How does an antibody grip a surface that mixes oily side chains, charges of both signs and exposed backbone? Nonpolar groups gain from being covered, while polar groups give up water when buried and need a partner in return. This site, spread over strands, helices and a loop of a PRC-barrel domain-containing protein from Clostridia, poses both demands.

The target sequence: MEDRGLDFKHKEVVNINDGKRLGFVQDVCADLESGKITSIIVPGRNNKFLSLFSDNNDIVIPWEHIHCIGEDLILVKI

The starting antibody Fv, heavy and light variable domains: VH: QVQLVQSGGGVVQPGRSLKLSCLASGYTFTDYRMNWVKQRPGRGLEWIGRIRPENGRLHYNQDFKDRFTISRDKSKNTLYLQMNSLRPEDTAVYYCARIDGFSISDWGQGTLVTVSS VL: DIQMTQSPSTLSASVGDRVTITCKASENIHIVASWYQQKPGKAPKLLIYGGSNLETGVPSRFSGSGSGTDFTLTISSLQPDDFATYYCGQYFKSPTTFGQGTKVEVK

A model of the two together, with the target as the first chain:
Amino acid sequence: MEDRGLDFKHKEVVNINDGKRLGFVQDVCADLESGKITSIIVPGRNNKFLSLFSDNNDIVIPWEHIHCIGEDLILVKI
Amino acid sequence: QVQLVQSGGGVVQPGRSLKLSCLASGYTFTDYRMNWVKQRPGRGLEWIGRIRPENGRLHYNQDFKDRFTISRDKSKNTLYLQMNSLRPEDTAVYYCARIDGFSISDWGQGTLVTVSS
Amino acid sequence: DIQMTQSPSTLSASVGDRVTITCKASENIHIVASWYQQKPGKAPKLLIYGGSNLETGVPSRFSGSGSGTDFTLTISSLQPDDFATYYCGQYFKSPTTFGQGTKVEVK
Repeated sequence: MEDRGLDFKHKEVVNINDGKRLGFVQDVCADLESGKITSIIVPGRNNKFLSLFSDNNDIVIPWEHIHCIGEDLILVKI
Repeated sequence: QVQLVQSGGGVVQPGRSLKLSCLASGYTFTDYRMNWVKQRPGRGLEWIGRIRPENGRLHYNQDFKDRFTISRDKSKNTLYLQMNSLRPEDTAVYYCARIDGFSISDWGQGTLVTVSS
Repeated sequence: DIQMTQSPSTLSASVGDRVTITCKASENIHIVASWYQQKPGKAPKLLIYGGSNLETGVPSRFSGSGSGTDFTLTISSLQPDDFATYYCGQYFKSPTTFGQGTKVEVK
């Protein structure tokens, strides 16, 4: 059985330091040389359709800040 | 304010079907996963399943998967529980509930379903 | 499945008492545990999330602690409004599971 980048998009990211959700994974970044995931991307608070908010407020979470990857959750420490 | 307003309960005979509704307001419906939870009289809480309204992704407690179906209508901000082949042990209060990070932050008022022979 | 085991099942207490309820998960759930209060005829109400974080509007006499498998809910000085049934729950792994409940009743 194989997990791929699309399986990450079903998972919700939660910061263990404050217990707050960051949102669902939008994308992952990988090192092309090694093929390893280097970070996950969670959209900022842009799920409102308002133009007020930055479409560029993506939160980039480096792999080393990931505490645990579960079935439905990714626990991060930031 | 987050509000989850439930409807659709009642008294039904064994073997019949019933569809429960949960109208959500006060937040962006598609941003949060939603649950159904069962509570038999005088008993604890039993998770039925959960849905992500954005894409319809489902997870079920295997005890319910064969007879209960969770769905939603994004245009109506409404969550549904379809219950088929009802049995007396399905007599319970049914809650819809919103998940926020680590926990179920908001609960509907509950819908009583009574299955009597 | 992750089994959540609460202790005690029933607790008799007086106003002013310190009340402690424990919950043990059958496997590591990190801090992904919550505590709920439920009164008869009412929906559950979230008290504590992420093991120790107090939900907005919940009185400060409630506190939570623990991580991994062992979690505790404490009421520092029981008030009349606190006689209720309390549940722990885990959201770390499907299926979501709850403790069997602890009824806190008047001594």

Residues are numbered sequentially along each chain. All structures and binding outcomes here are model predictions, not experimental findings. Each variant is made from the running best, initially the starting design, and compared with it.

Does heavy D100N+G101Y compromise binding? Yes, predicted binding is compromised, and the starting design stays. In CDR-H3, heavy position 100 only grazes target R21, with or without its charge. Heavy G101 brushes target V14 and R21, and the tyrosine merely brushes G19 and R21. Lost charge or added bulk could be responsible, but the pair does not separate them.

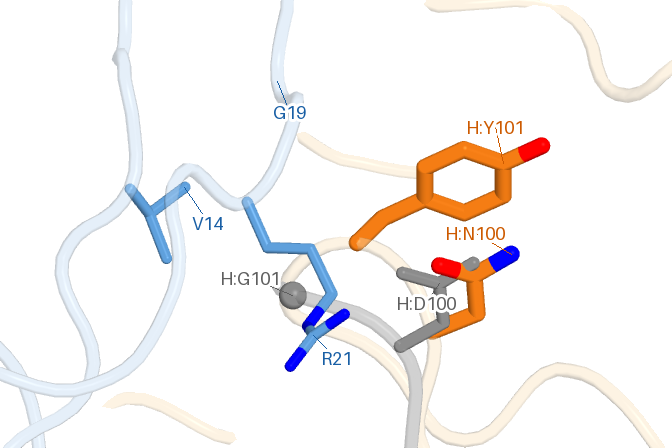
Heavy D100N+G101Y near target V14, G19 and R21, with old side chains gray, new ones orange and target residues blue. Throughout, dashed lines are the polar contacts of just the one model drawn; some don't hold up in repeat predictions, and the text doesn't count them.

Is there any binding penalty from light F92N? Yes, the model predicts a penalty. Light F92, in CDR-L3, rests against target C68 and L75, whereas asparagine finds no lasting contact. Hydrogen bonds from heavy H59 to target D72 and from light H30 to target H67 also disappear. A small polar amide seems a poor cover for this nonpolar patch.

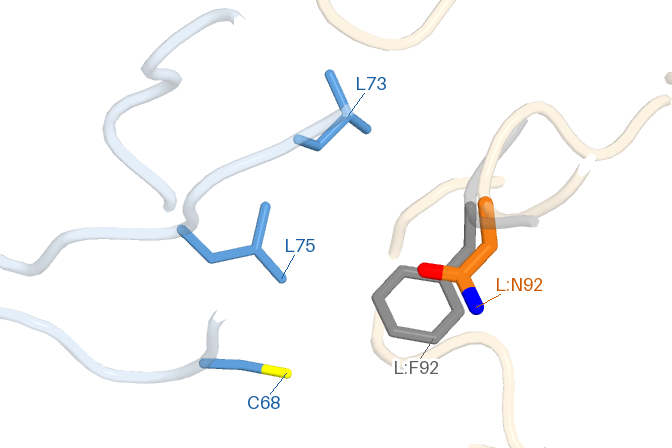
Light F92N with target C68, L73 and L75.

Which bin fits heavy R52K+G101I: stronger binder, weaker binder or no change? Much weaker binder, by prediction. Heavy R52, in CDR-H2, hydrogen-bonds to the backbone of target K9 and lies against F24, while heavy G101 sits at the edge of contact. The variant cannot be placed on the target with confidence, so there are no new contacts to interpret, and neither mutation can be singled out.

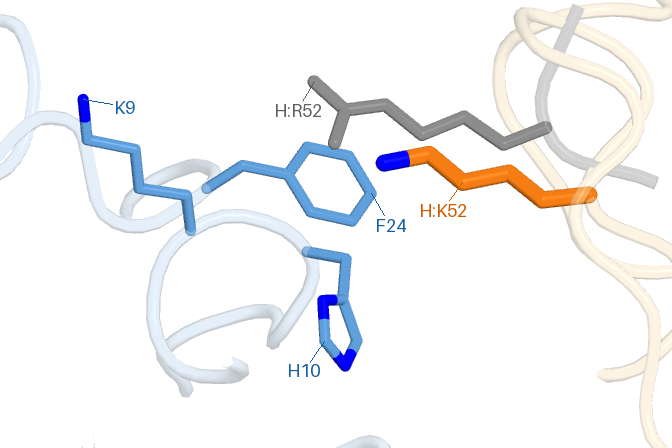
Heavy R52K with target K9, H10 and F24.

Assuming heavy D31G were built, would it beat the running best at binding? Probably not; they are expected to be even. This CDR-H1 residue hydrogen-bonds to target R21 through its own backbone, which glycine can do just as well. The acidic side chain appears dispensable.

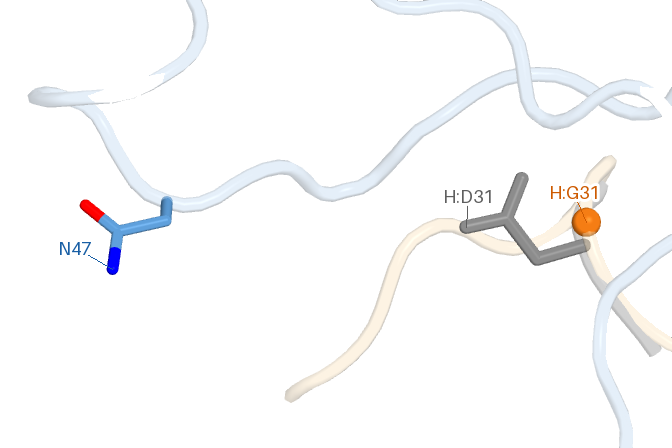
Heavy D31G beside target N47.

Is heavy R33L+R52Q beneficial, detrimental or neutral? Detrimental, in the model. Both replacements still lean on target F24, but heavy position 33, in CDR-H1, loses its salt bridge to target E12, and heavy position 52 loses its hydrogen bond to the target K9 backbone. Covering the ring is apparently not enough, though this variant alone cannot say which loss matters.

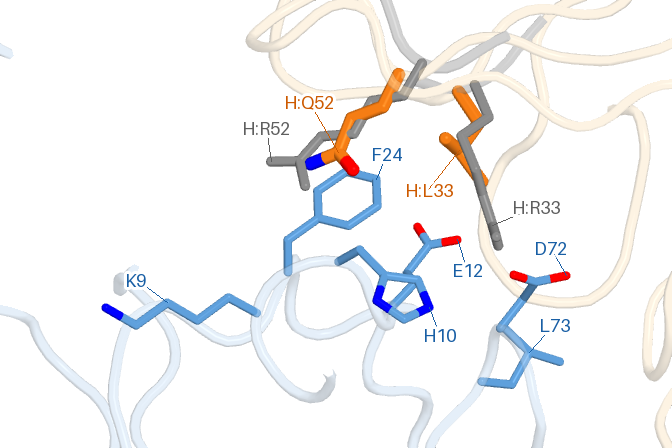
Heavy R33L+R52Q with target K9, H10, E12, F24, D72 and L73.

Which word suits the binding of light N53Y, stronger or weaker? Stronger, as computed, and it becomes the running best. The CDR-L2 asparagine hardly reaches target D18 and G19. Tyrosine lies against both and hydrogen-bonds to the backbone of target I16 and N17, so the gain plausibly comes from engaging this loop.

Elsewhere, heavy R33 adds a salt bridge to target D72 and light V32 meets target L73, while heavy F102 leaves target L75.

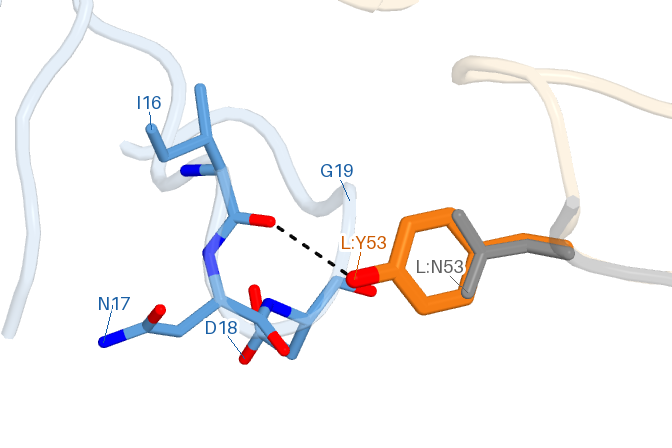
Light N53Y with target I16, N17, D18 and G19.

Does heavy F102L + light Y53F compromise binding? It doesn't; it strengthens predicted binding, and both mutations are carried forward. In CDR-H3, the leucine keeps the phenylalanine's contacts with target V14 and G19 but gives up I16. Light F53 covers target N17, D18 and G19 without the tyrosine's backbone hydrogen bonds, and light S94 loses its bond to target D72.

These contacts do not explain the gain. Leucine may simply fit better, but the two mutations arrive together.

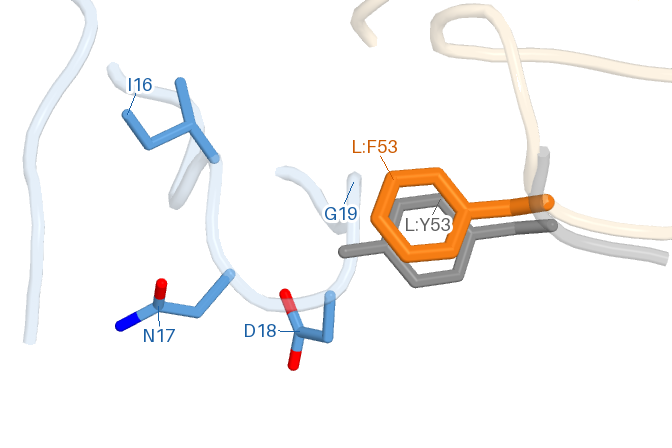
Light Y53F with target I16, N17, D18 and G19.

Does heavy R33I carry any binding penalty? None is predicted, and no bonus either, so the arginine stays. Isoleucine drops the salt bridges to target E12 and D72 and keeps only the contact with F24. Those charge pairs may barely repay the cost of shedding water. This also casts suspicion on R52Q in the earlier heavy R33L+R52Q variant, although the replacement at 33 and the background differ.

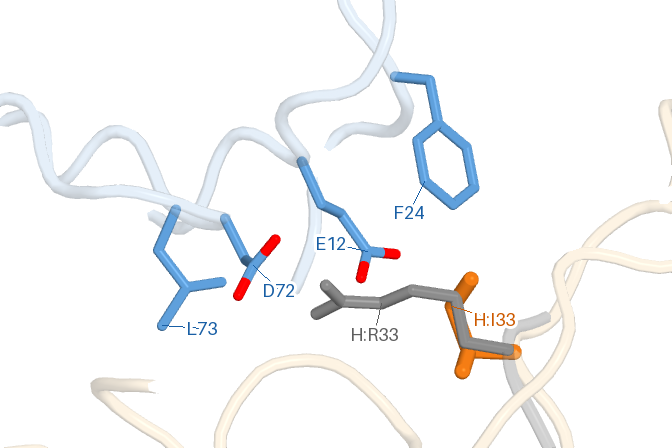
Heavy R33I with target E12, F24, D72 and L73.

Where does heavy L102N + light F92T belong: stronger binder, weaker binder or no change? Weaker binder, the model says. Heavy N102 still meets target V14 but loses G19. Light F92 now lies against target C68 and G70, and threonine holds on to neither. Both mutations put polar groups where nonpolar ones made contact, so either could contribute.

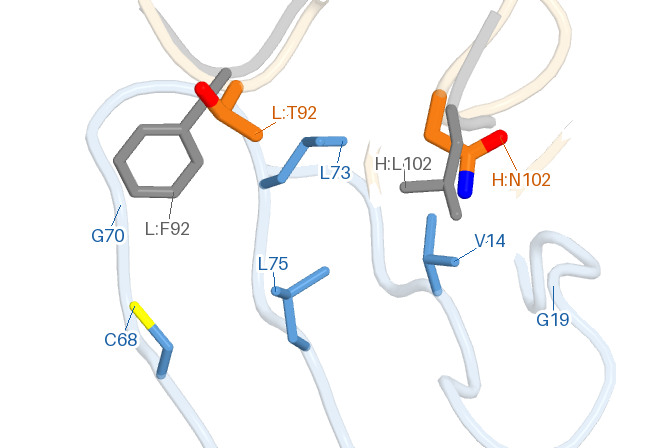
Heavy L102N + light F92T with target V14, G19, C68, G70, L73 and L75.

If heavy D31M were built, would it outdo the running best? Probably not; predicted binding is about level, and the aspartate stays. Methionine preserves the backbone hydrogen bond to target R21, just as glycine does. Three very different residues performing alike suggests that the main chain does the work here.

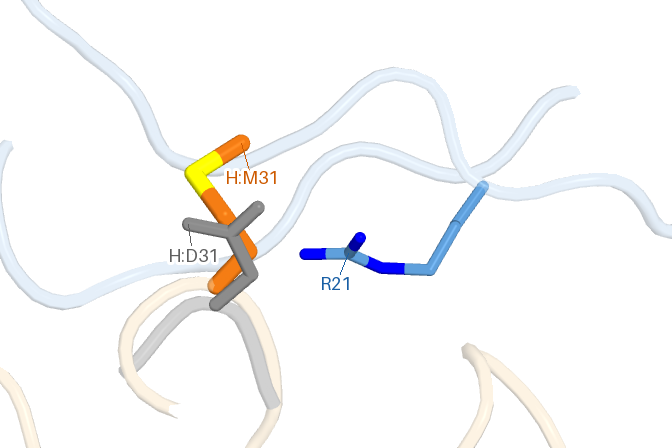
Heavy D31M beside target R21.

Which label fits light H30N: beneficial, detrimental or neutral? Neutral, by prediction, and it is not adopted. The CDR-L1 histidine touches target C68 and L75, while asparagine keeps only L75. The lost contact seems to be worth little, perhaps because light F92 also covers target C68.

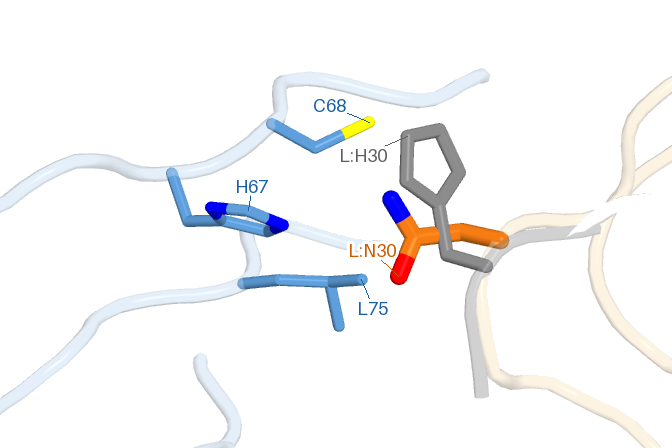
Light H30N with target H67, C68 and L75.

Is binding stronger or weaker with heavy G101W? Far weaker, according to the model. Glycine sits close to target E12, V14, R21 and L73 while scarcely touching them. Tryptophan makes contact with target K20 instead. The likely trouble is that a large, rigid ring cannot fit the space without disturbing CDR-H3 or its seating on the target.

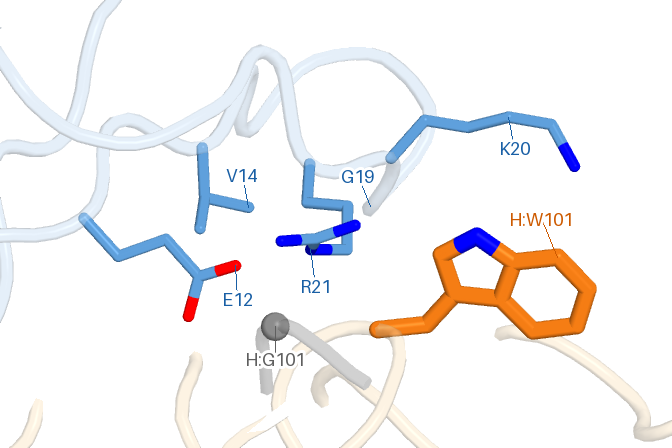
Heavy G101W with target E12, V14, G19, K20 and R21.

Does heavy D100A + light F53A compromise binding? Yes, modelled binding suffers. Heavy position 100 remains in faint contact with target R21. Light A53 loses the ring's hold on target N17, D18 and G19, and the framework residue light Y49 also comes off G19, although light S94 regains its bond to target D72. Uncovering the loop is a plausible cause, but a cost from removing the aspartate cannot be excluded.

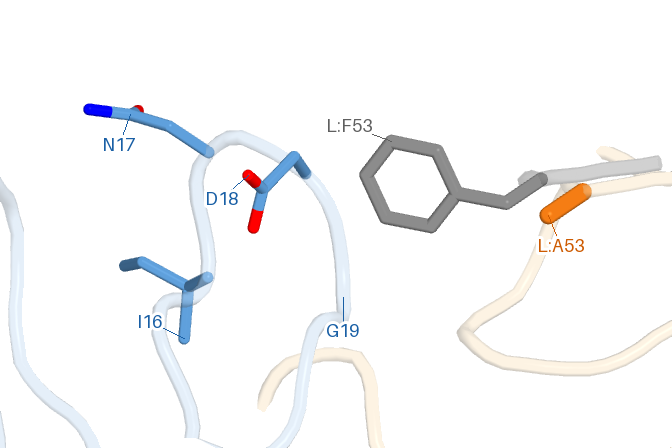
Light F53A with target I16, N17, D18 and G19.

Any binding penalty from light F92G? Yes, a computed penalty. The ring's contacts with target C68 and G70 vanish, and glycine only skims target L73. Since glycine adds no polar side chain, this result and light F92N together suggest that losing the ring is itself costly.

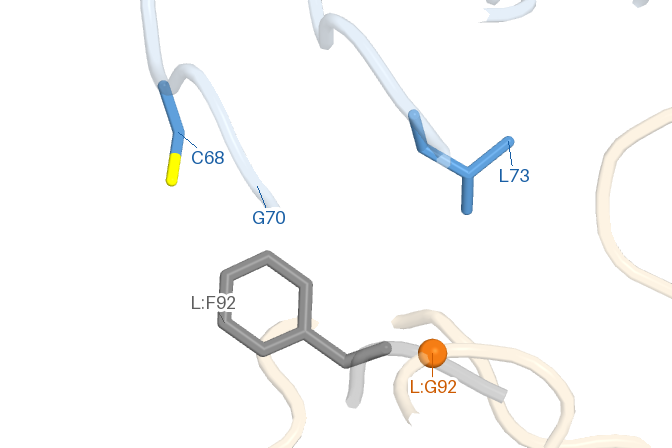
Light F92G with target C68, G70 and L73.

How does heavy R52H + light V32I sort: stronger binder, weaker binder or no change? A far weaker binder, as predicted. Histidine stays against target F24 but loses the hydrogen bond to the K9 backbone. In CDR-L1, isoleucine touches target L73 and L75 as valine does. Light F92 slips off target G70, and a new backbone hydrogen bond from heavy G101 to target E12 does not rescue the variant.

Every variant replacing heavy R52 fares worse, hinting that arginine's reach and hydrogen bonding matter, but each carries a second mutation.

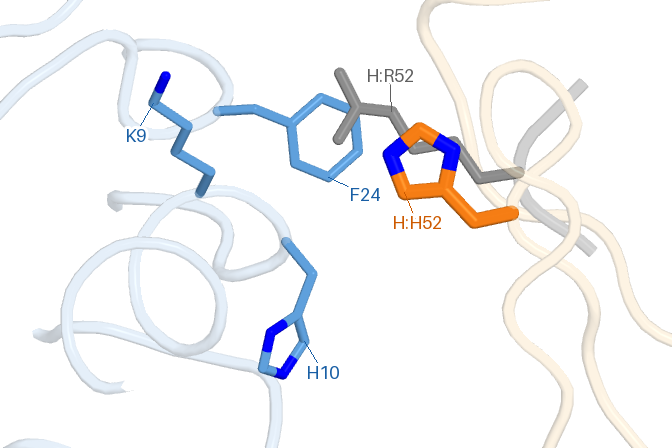
Heavy R52H with target K9, H10 and F24.

Assuming heavy G101N + light Y91L were built, would it beat the running best? Most likely yes, on the prediction, and both mutations are kept. Where glycine only grazes the target, heavy N101 rests against target K20 and hydrogen-bonds to the R21 backbone. Light position 91, in CDR-L3, just brushes target L73 before and after.

Around them, heavy L102 and light F92 gain contact with target L73, and light Y49 with target K20. Heavy L102 leaves target G19, light V32 leaves target L73, and heavy R50 loses a salt bridge to target D72. A compact amide may satisfy the target backbone where tyrosine, isoleucine and tryptophan have no such effect, but light L91 could equally be helping the loops settle.

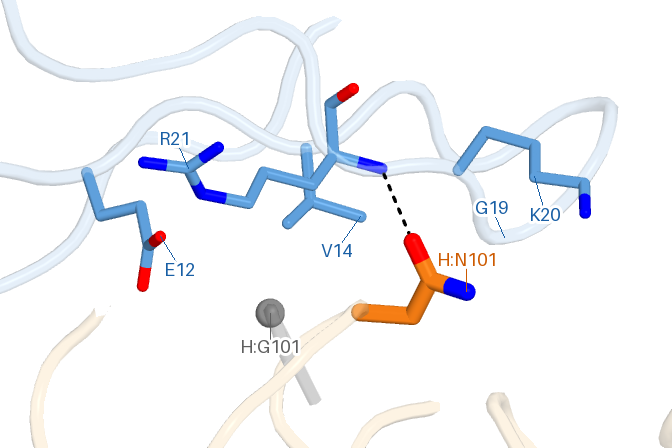
Heavy G101N with target E12, V14, G19, K20 and R21.

Is light F53Y beneficial, detrimental or neutral? Neutral in the model, so phenylalanine stays. Tyrosine restores the hydrogen bonds to the backbone of target I16 and N17, and both rings cover target N17, D18 and G19. The ring therefore seems to matter more than the hydroxyl. This also points toward heavy F102L as the source of the earlier paired gain, although the background has since changed.

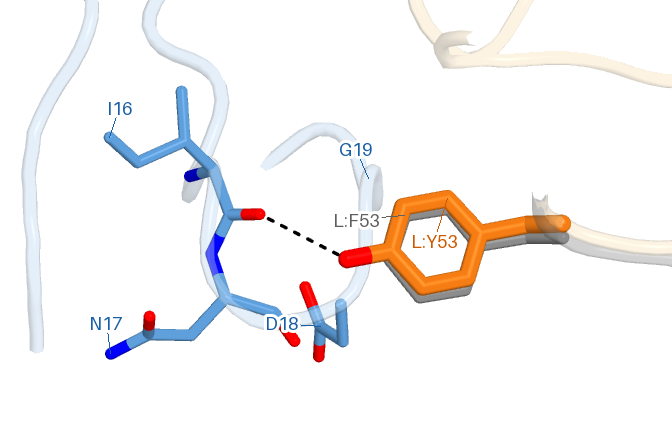
Light F53Y with target I16, N17, D18 and G19.

Which design comes out best overall? The one carrying heavy G101N+F102L and light N53F+Y91L. It is predicted to bind far better than the starting design, with a confidently modelled interface.

Its sequence: VH: QVQLVQSGGGVVQPGRSLKLSCLASGYTFTDYRMNWVKQRPGRGLEWIGRIRPENGRLHYNQDFKDRFTISRDKSKNTLYLQMNSLRPEDTAVYYCARIDNLSISDWGQGTLVTVSS VL: DIQMTQSPSTLSASVGDRVTITCKASENIHIVASWYQQKPGKAPKLLIYGGSFLETGVPSRFSGSGSGTDFTLTISSLQPDDFATYYCGQLFKSPTTFGQGTKVEVK

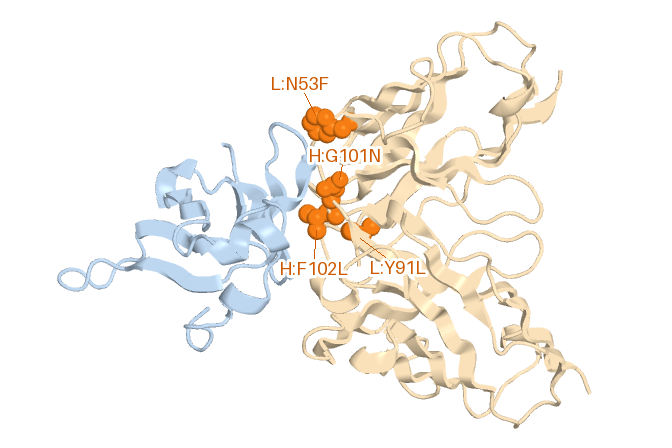
The final complex, with the target pale blue, the binder pale orange and side chains that differ from the start as orange spheres.

What does this target want from a binder? The predictions favor an aromatic ring at light 53, either phenylalanine or tyrosine, over the target N17–G19 loop, and phenylalanine at light 92 against target C68 and L73. With less certainty, since these positions change only in pairs, they favor arginine at heavy 52 for the target K9 backbone and F24, leucine at heavy 102 against target V14 and L73, and asparagine at heavy 101 for the target R21 backbone, accompanied by light L91.

Heavy 31, heavy 33 and light 30 tolerate the single replacements tried, even at the cost of salt bridges at heavy 33. Heavy R57 and H59, which bond to target H10 and D72, and light I31 and Y49, along target I16, G19 and K20, also contribute contacts but are untested. The predictions argue against bulky side chains at heavy 101, small or polar ones at light 92, removing the ring at light 53 and, more tentatively, replacing heavy R52.